Stepwise mutation of a minibinder against a Hymenobacter XRE family regulator

The starting design was a helical minibinder of 70 residues, modelled against an XRE family transcriptional regulator from Hymenobacter. All structures and binding outcomes described here are predictions, with no experimental measurements behind them.

Starting design: SEARRRLERDTAGMEEYFRRFMEEAGVSPSVRREALRKLYAVMEEARRDTRIDIGKFAKVYRDVYEAAAQ

Target: MKTPKSTPPSVHVHPLEREQLPVVPVACSSLAELIHSLGTRKEVAEAWKVVPRTLALRMQKPETATLEELQRLAVLARLDLPTVFELAYYQMQHPVAVPAPQLGRPKQH

Co-folded model of the target and the binder:
């Protein structure tokens, strides 16, 4: 009867280190947001075993990811492969702004 | 290897997800059969080469979504 919903997914993601401050996980609707929420780009690239240029490409063009890459990312994020695929699929249909790395930031921990 | 077996198990989960996706979309039986043929072809390719990009899966899903939206 109705066409499939084009409602964005809402997938809760915990950072790689699991230091739970704050306690609330980040809700993600795209592959770019998932990767951004896991940690810094350097941390995620190392854990995912991709070079930074590849990480940036997958965030901008999720269709370039391999199935094996998505599986490894799903393990890092503690999600099922279909869930990670849904994030990538939504982004392919609805282009999103990719969060830019921050430069020149003040001191941090 | 264990990593390969895990990928194969998770790929099977992709089929179940796709079947539910088609049910929610309400596609005709002919669209469903064609979509399943395409999905099985992509899954067979993935069993032989895990470096297959996800665009092939996405194309199958997009074809179903567009057919249901008409």
């Amino acid at each position: 009867m109705k066409t499939p919903k084009s409602t964005p997914p809402s997938v809760h993601v915990h950072p790689l280190e699991r230091e739970q401050l704050p306690v609330v996980p980040v809700a993600c609707s795209s592959l770019a947001e998932l990767i951004h929420s896991l940690g810094t780009r350097k941390e995620v690239a190392e854990a995912w075993k991709v070079v930074p240029r590849t990480l940036a490409l997958r965030m901008q063009k999720p269709e370039t990811a391999t199935l094996e890459e998505l599986q490894r990312l799903a393990v890092l994020a503690r999600l099922d492969l279909p869930t990670v695929f849904e994030l990538a699929y939504y982004q392919m249909q609805h282009p999103v702004a990719v969060p830019a790395p921050q430069l020149g930031r003040p001191k941090q921990h | 290897s264990e990593a390969r077996r895990r990928l194969e198990r998770d790929t099977a989960g992709m089929e179940e997800y796709f079947r539910r996706f088609m049910e929610e979309a309400g596609v005709s039986p002919s669209v469903r059969r064609e979509a399943l043929r395409k999905l099985y072809a992509v899954m067979e390719e993935a069993r032989r080469d895990t470096r297959i990009d996800i665009g092939k899966f996405a194309k199958v899903y997009r074809d179903v979504y567009e057919a249901a939206a008409q």

The binder sat on the target through its first and third helices and the loop leading into the third. On the first helix, Asp10 hydrogen bonded to target Gln71, while Met14 lay against target Leu81 and Phe85. Binder Thr50, Ile52 and Ile54 formed backbone hydrogen bonds with target Glu68, Leu67 and Ala65, respectively. The third helix covered a largely hydrophobic surface that included target Phe85, Tyr89 and Met92.

Each candidate carried one binder mutation and was compared with the parent sequence, meaning the best design up to that point.

Y17F left predicted binding about the same. On the first helix, tyrosine had rested against target Pro82, and phenylalanine kept that contact while also reaching target Glu86. The hydroxyl therefore seemed to contribute little. The parent sequence was retained.

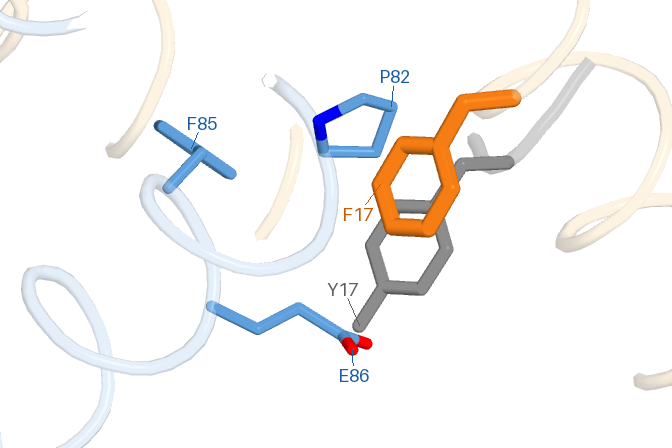
Y17F is shown with the old side chain in gray, the new one in orange, and target Pro82, Phe85 and Glu86 in blue. In every panel, a dashed line is a polar contact in that particular model; only those that persist from model to model count as bonds in the text.

With Y61D, the modelled interface deteriorated sharply. Tyr61 on the binder's third helix had lain against target Phe85 and Tyr89, whereas the aspartate candidate could not be placed reliably. A likely reason is the cost of stripping water from a charged group beside those aromatic rings.

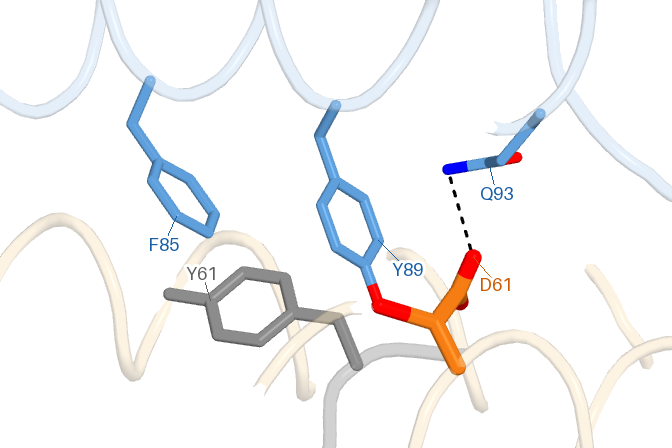
Y61D is shown with target Phe85, Tyr89 and Gln93.

T50K was far inferior by the score. The backbone of this loop threonine had bonded to that of target Glu68, but with lysine no dependable binding arrangement emerged. Lysine has the same backbone groups, so the loss may reflect a role for threonine's short, branched side chain in shaping the loop.

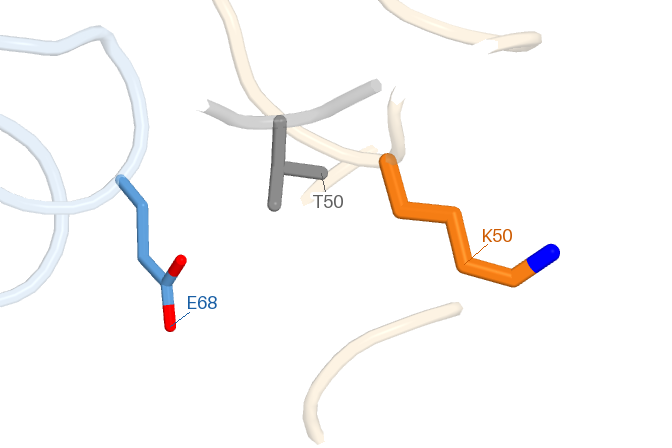
T50K is overlaid on the parent's pose beside target Glu68.

The I54S candidate was predicted to bind far worse. At the start of the third helix, isoleucine had nestled among target Glu63, Ala65, Leu67, Leu70, Phe85 and Met92. Serine left the binder's position uncertain, probably because a small polar side chain cannot fill this mostly hydrophobic pocket.

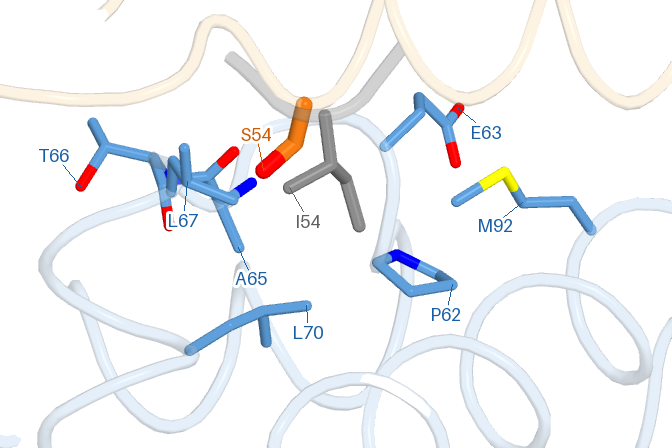
I54S is overlaid on the parent's pose among target residues including Glu63, Ala65, Leu67, Leu70 and Met92.

T50Y made the modelled interface much worse. No trustworthy pose remained to support the backbone bond to target Glu68. Tyrosine has a hydroxyl, as threonine does, but holds it at the end of a large ring, where it presumably could not serve the loop in the same way.

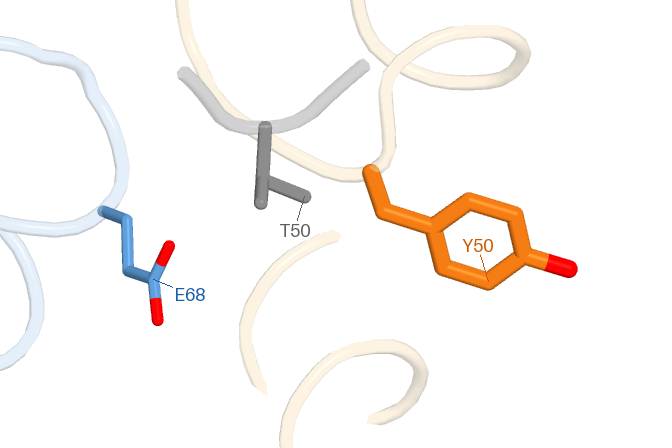
T50Y is superimposed on the parent's pose near target Glu68.

R62L was predicted to bind worse. Arg62 on the binder's third helix had made a hydrogen bond involving backbone with target Tyr89, and the leucine candidate had no well-defined placement. This spot may suit a long polar side chain better than a shorter hydrophobic one.

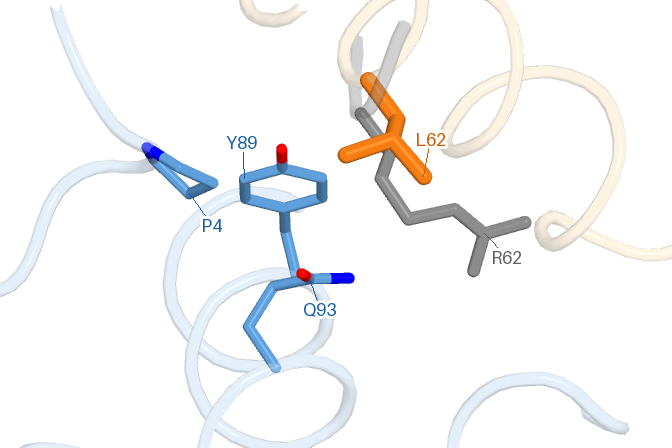
R62L appears with target Pro4, Tyr89 and Gln93.

For I54K, the score was far inferior to the parent's. Isoleucine's contacts around target Leu67, Leu70 and Met92 gave way to an unreliable model of the complex. Lysine offers a hydrocarbon stem, but its charged tip was probably a poor match for the pocket.

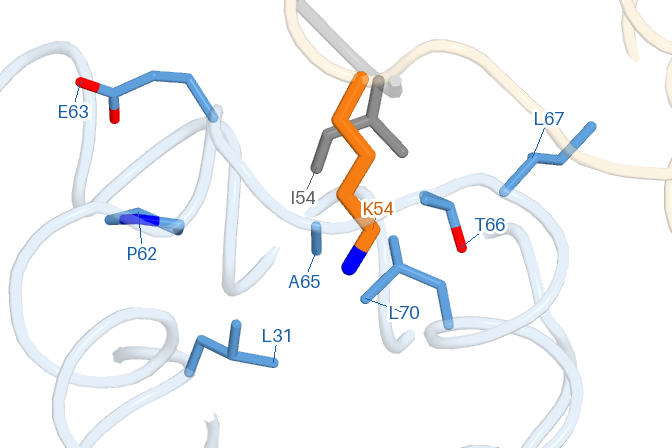
I54K is laid onto the parent's pose with target residues including Leu31, Glu63, Ala65, Leu67 and Leu70.

T50F caused a large deterioration in the modelled interface. Where threonine had paired with the backbone of target Glu68, phenylalanine gave no convincing docking. Charged and aromatic replacements had now fared alike, suggesting that the loop depended on threonine's compact shape or nearby hydroxyl. The starting design remained the parent sequence.

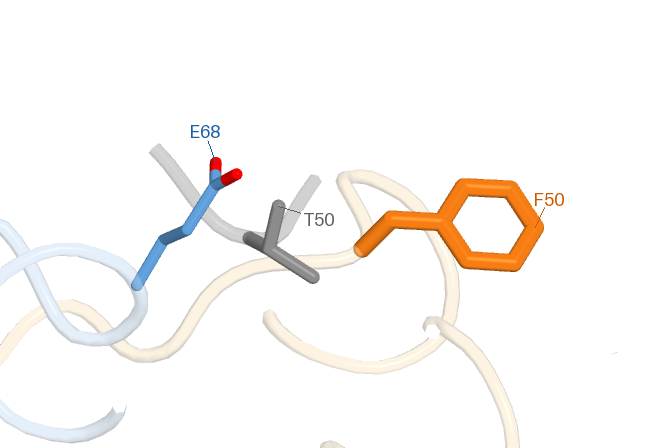
T50F is laid onto the parent's pose next to target Glu68.

Y65E was predicted to bind far better. Tyrosine, late in the third helix, had touched Pro4 near the target's amino terminus. Glutamate instead lay against target Tyr89 and hydrogen bonded to it, while binder Arg62 gained contact with target Gln93. A carboxylate is a good acceptor for a tyrosine hydroxyl, and it may have helped secure this end of the helix. This candidate became the parent sequence.

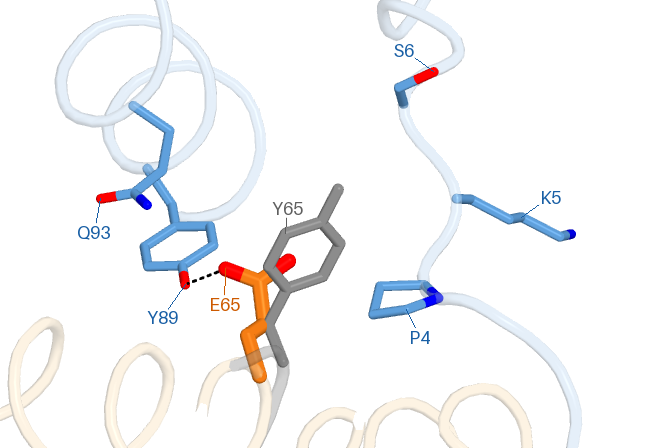
Y65E is shown with target Pro4, Lys5, Ser6, Tyr89 and Gln93.

R51S made no appreciable difference by the score. Both arginine and serine at this loop position only grazed target Thr66, which fits a minor role for the side chain. Binder Glu65 gained a hydrogen bond to target Gln93 without evident benefit, and the mutation was not kept.

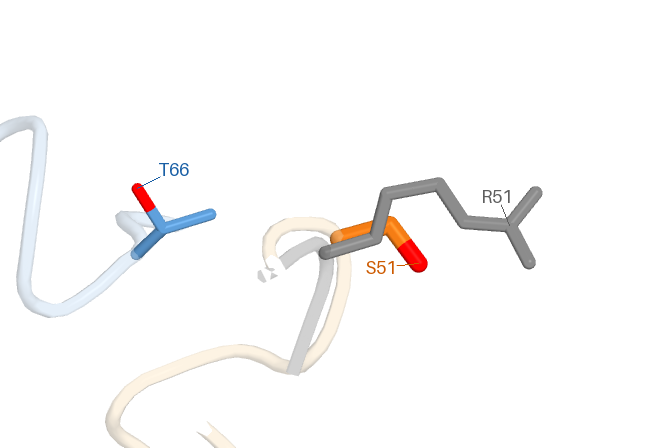
R51S appears beside target Thr66.

With Y61A, the modelled interface improved. Alanine kept tyrosine's contact with target Tyr89 and gave up the one with target Phe85, which binder Phe18 now touched. Removing the ring may have let the first helix settle against the target. This suggested that the trouble with aspartate had been its charge more than its size, although it had been tried in a different parent. Y61A was carried forward with Y65E.

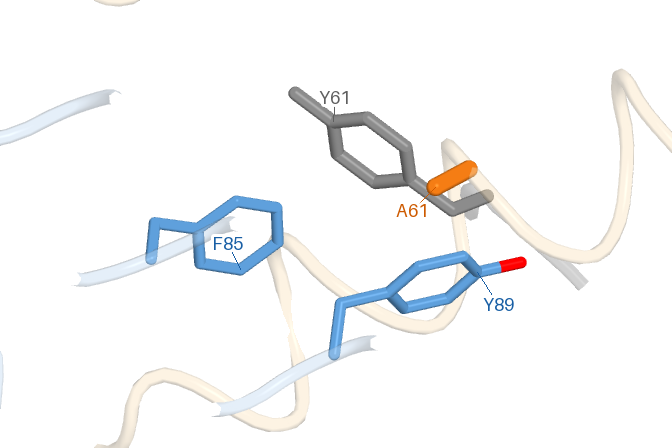
Y61A is shown with target Phe85 and Tyr89.

E65V was inferior to this new parent sequence by the score. Valine cannot hydrogen bond through its side chain, and it only brushed target Tyr89, which glutamate had engaged closely. New contacts from binder Arg6 to target Gln71 and binder Asp53 to target Thr64 apparently did not compensate.

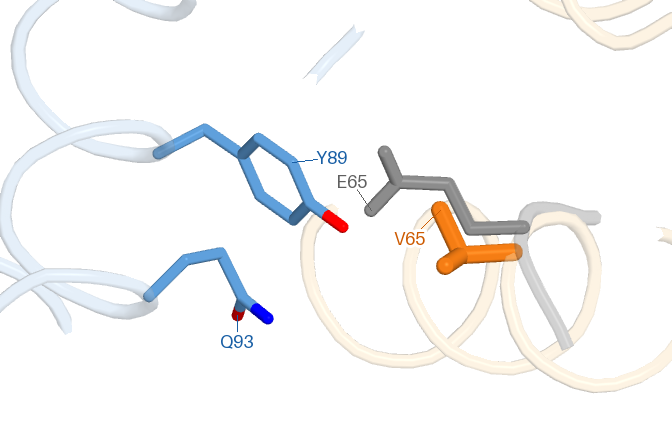
E65V appears with target Tyr89 and Gln93.

The E65N candidate was predicted to bind worse. Asparagine still hydrogen bonded to target Tyr89, but leaned on target Pro4 instead of the tyrosine. Binder Arg62 lost its packing against target Tyr89 and Gln93, while contacts formed elsewhere with target Leu67 and Gln71. A hydrogen bond alone thus seemed insufficient, and glutamate's reach or charge probably mattered too.

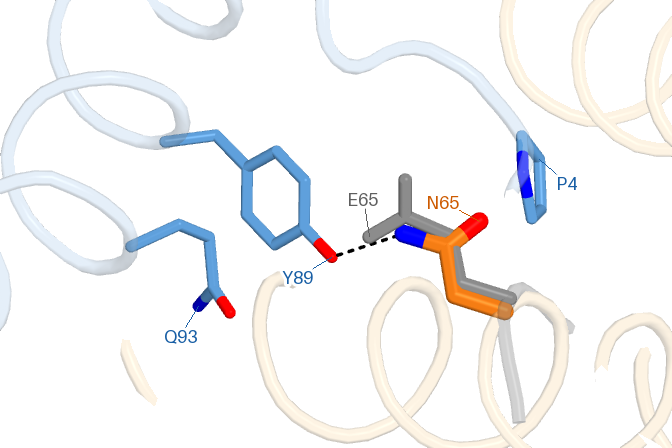
E65N is shown with target Pro4, Tyr89 and Gln93.

Under A58W, the modelled interface deteriorated greatly. Tryptophan touched target Tyr89 and Met92 from the third helix, just as alanine had. However, binder Ile54 lost target Met92, and binder Arg62 no longer lay against target Tyr89 and Gln93. The rigid ring system may have propped the helix away from the surface.

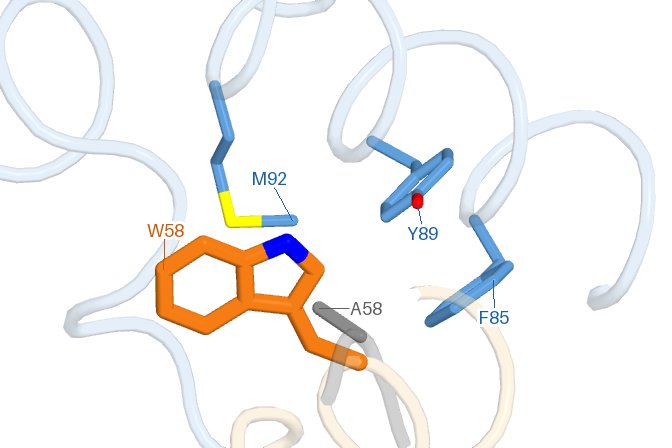
A58W appears with target Phe85, Tyr89 and Met92.

A58M scored about level with the parent sequence. Methionine kept alanine's contacts and added target Glu63, Phe85 and Ala88, while binder Ile54 exchanged target Met92 for Leu67. A flexible chain could apparently fit where tryptophan could not, but touching more residues brought no clear gain. Alanine stayed.

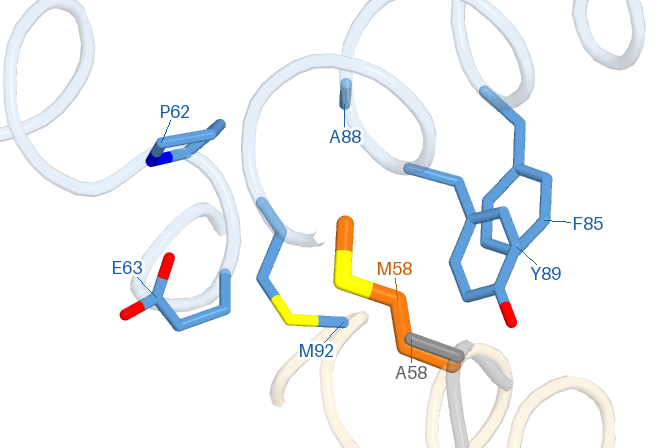
A58M is shown among target Pro62, Glu63, Phe85, Ala88, Tyr89 and Met92.

Predicted binding was far worse for I54F. Phenylalanine preserved the backbone bond to target Ala65 but stopped packing against that residue, extending toward target Phe85, Ala88 and Tyr89. Binder Arg62 also lost target Gln93. The pocket seemed to select for shape as well as hydrophobicity, with a flat ring a poor substitute for a branched chain.

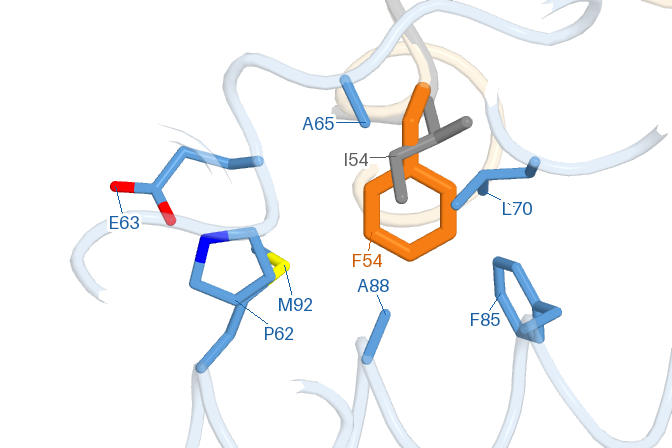
I54F appears among target residues including Ala65, Leu70, Phe85, Ala88 and Met92.

I54W proved far inferior by the score. Tryptophan left target Ala65 and Leu70 for Phe85, Ala88 and Tyr89, and the whole binder shifted. The backbone bonds from binder positions 50, 52 and 54 all disappeared, though new contacts arose with target Leu67 and Gln71. The extra bulk probably pushed the loop out of register.

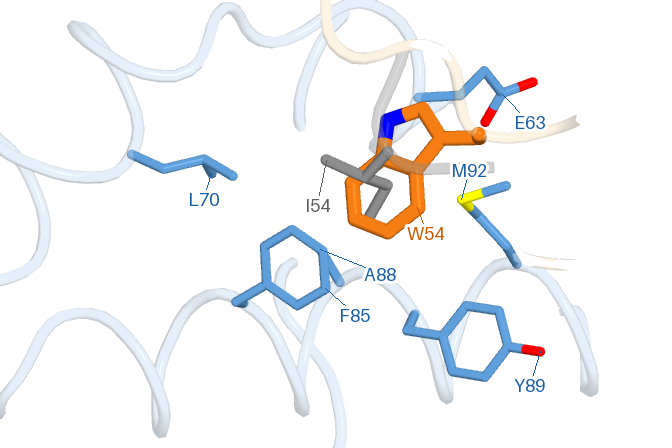
I54W is shown with the old binder laid onto the new pose, near target Glu63, Leu70, Phe85, Ala88, Tyr89 and Met92.

T11L was predicted to bind better and was kept. Threonine at this first-helix position had made no consistent target contact, and leucine only skimmed target Leu67, while binder Ile54 gained target Thr66. These small changes do not clearly explain the result. Leucine favors helices more than threonine does, so it may have steadied the binder itself.

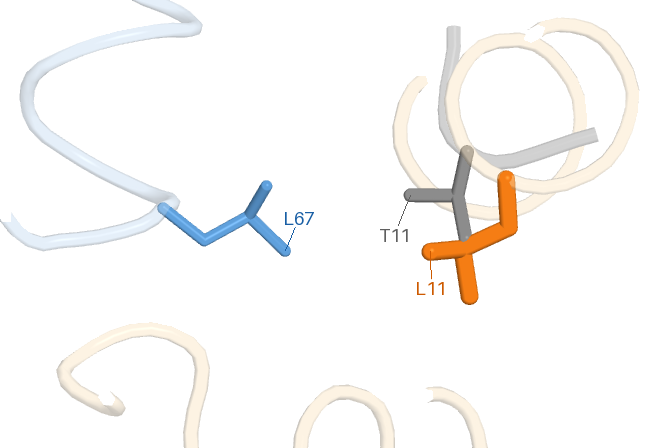
T11L is shown beside target Leu67.

The best design overall combined T11L, Y61A and Y65E. Its interface was modelled with confidence, and it was predicted to bind far better than the starting design.

Final design: SEARRRLERDLAGMEEYFRRFMEEAGVSPSVRREALRKLYAVMEEARRDTRIDIGKFAKVARDVEEAAAQ

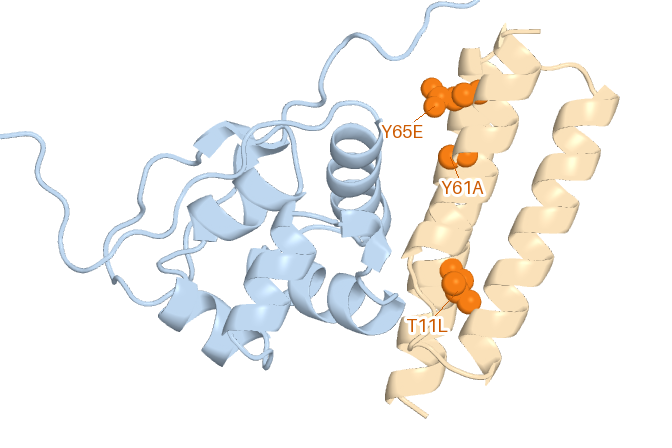
The whole final complex is shown with the target in pale blue, the binder in pale orange, and the side chains that differ from the start as orange spheres.

Against this target, the predictions favor a binder whose loop and adjoining helix pair with the target's backbone between Glu63 and Glu68. They favor threonine at binder position 50 over long or aromatic residues, and isoleucine at 54 over small polar, charged or aromatic ones. Binder Met14, Phe18 and Phe57 supply hydrophobic cover for target Phe85, binder Asp10 bonds to target Gln71, and either tyrosine or phenylalanine serves at binder position 17. Leucine is preferred to threonine at 11.

Around target Tyr89, the predictions favor alanine or flexible methionine at binder position 58, alanine at 61, arginine at 62 and glutamate at 65. The changes to avoid along this face are a bulky ring at 58, a negative charge at 61, leucine at 62, and valine, asparagine or tyrosine in place of the glutamate at 65.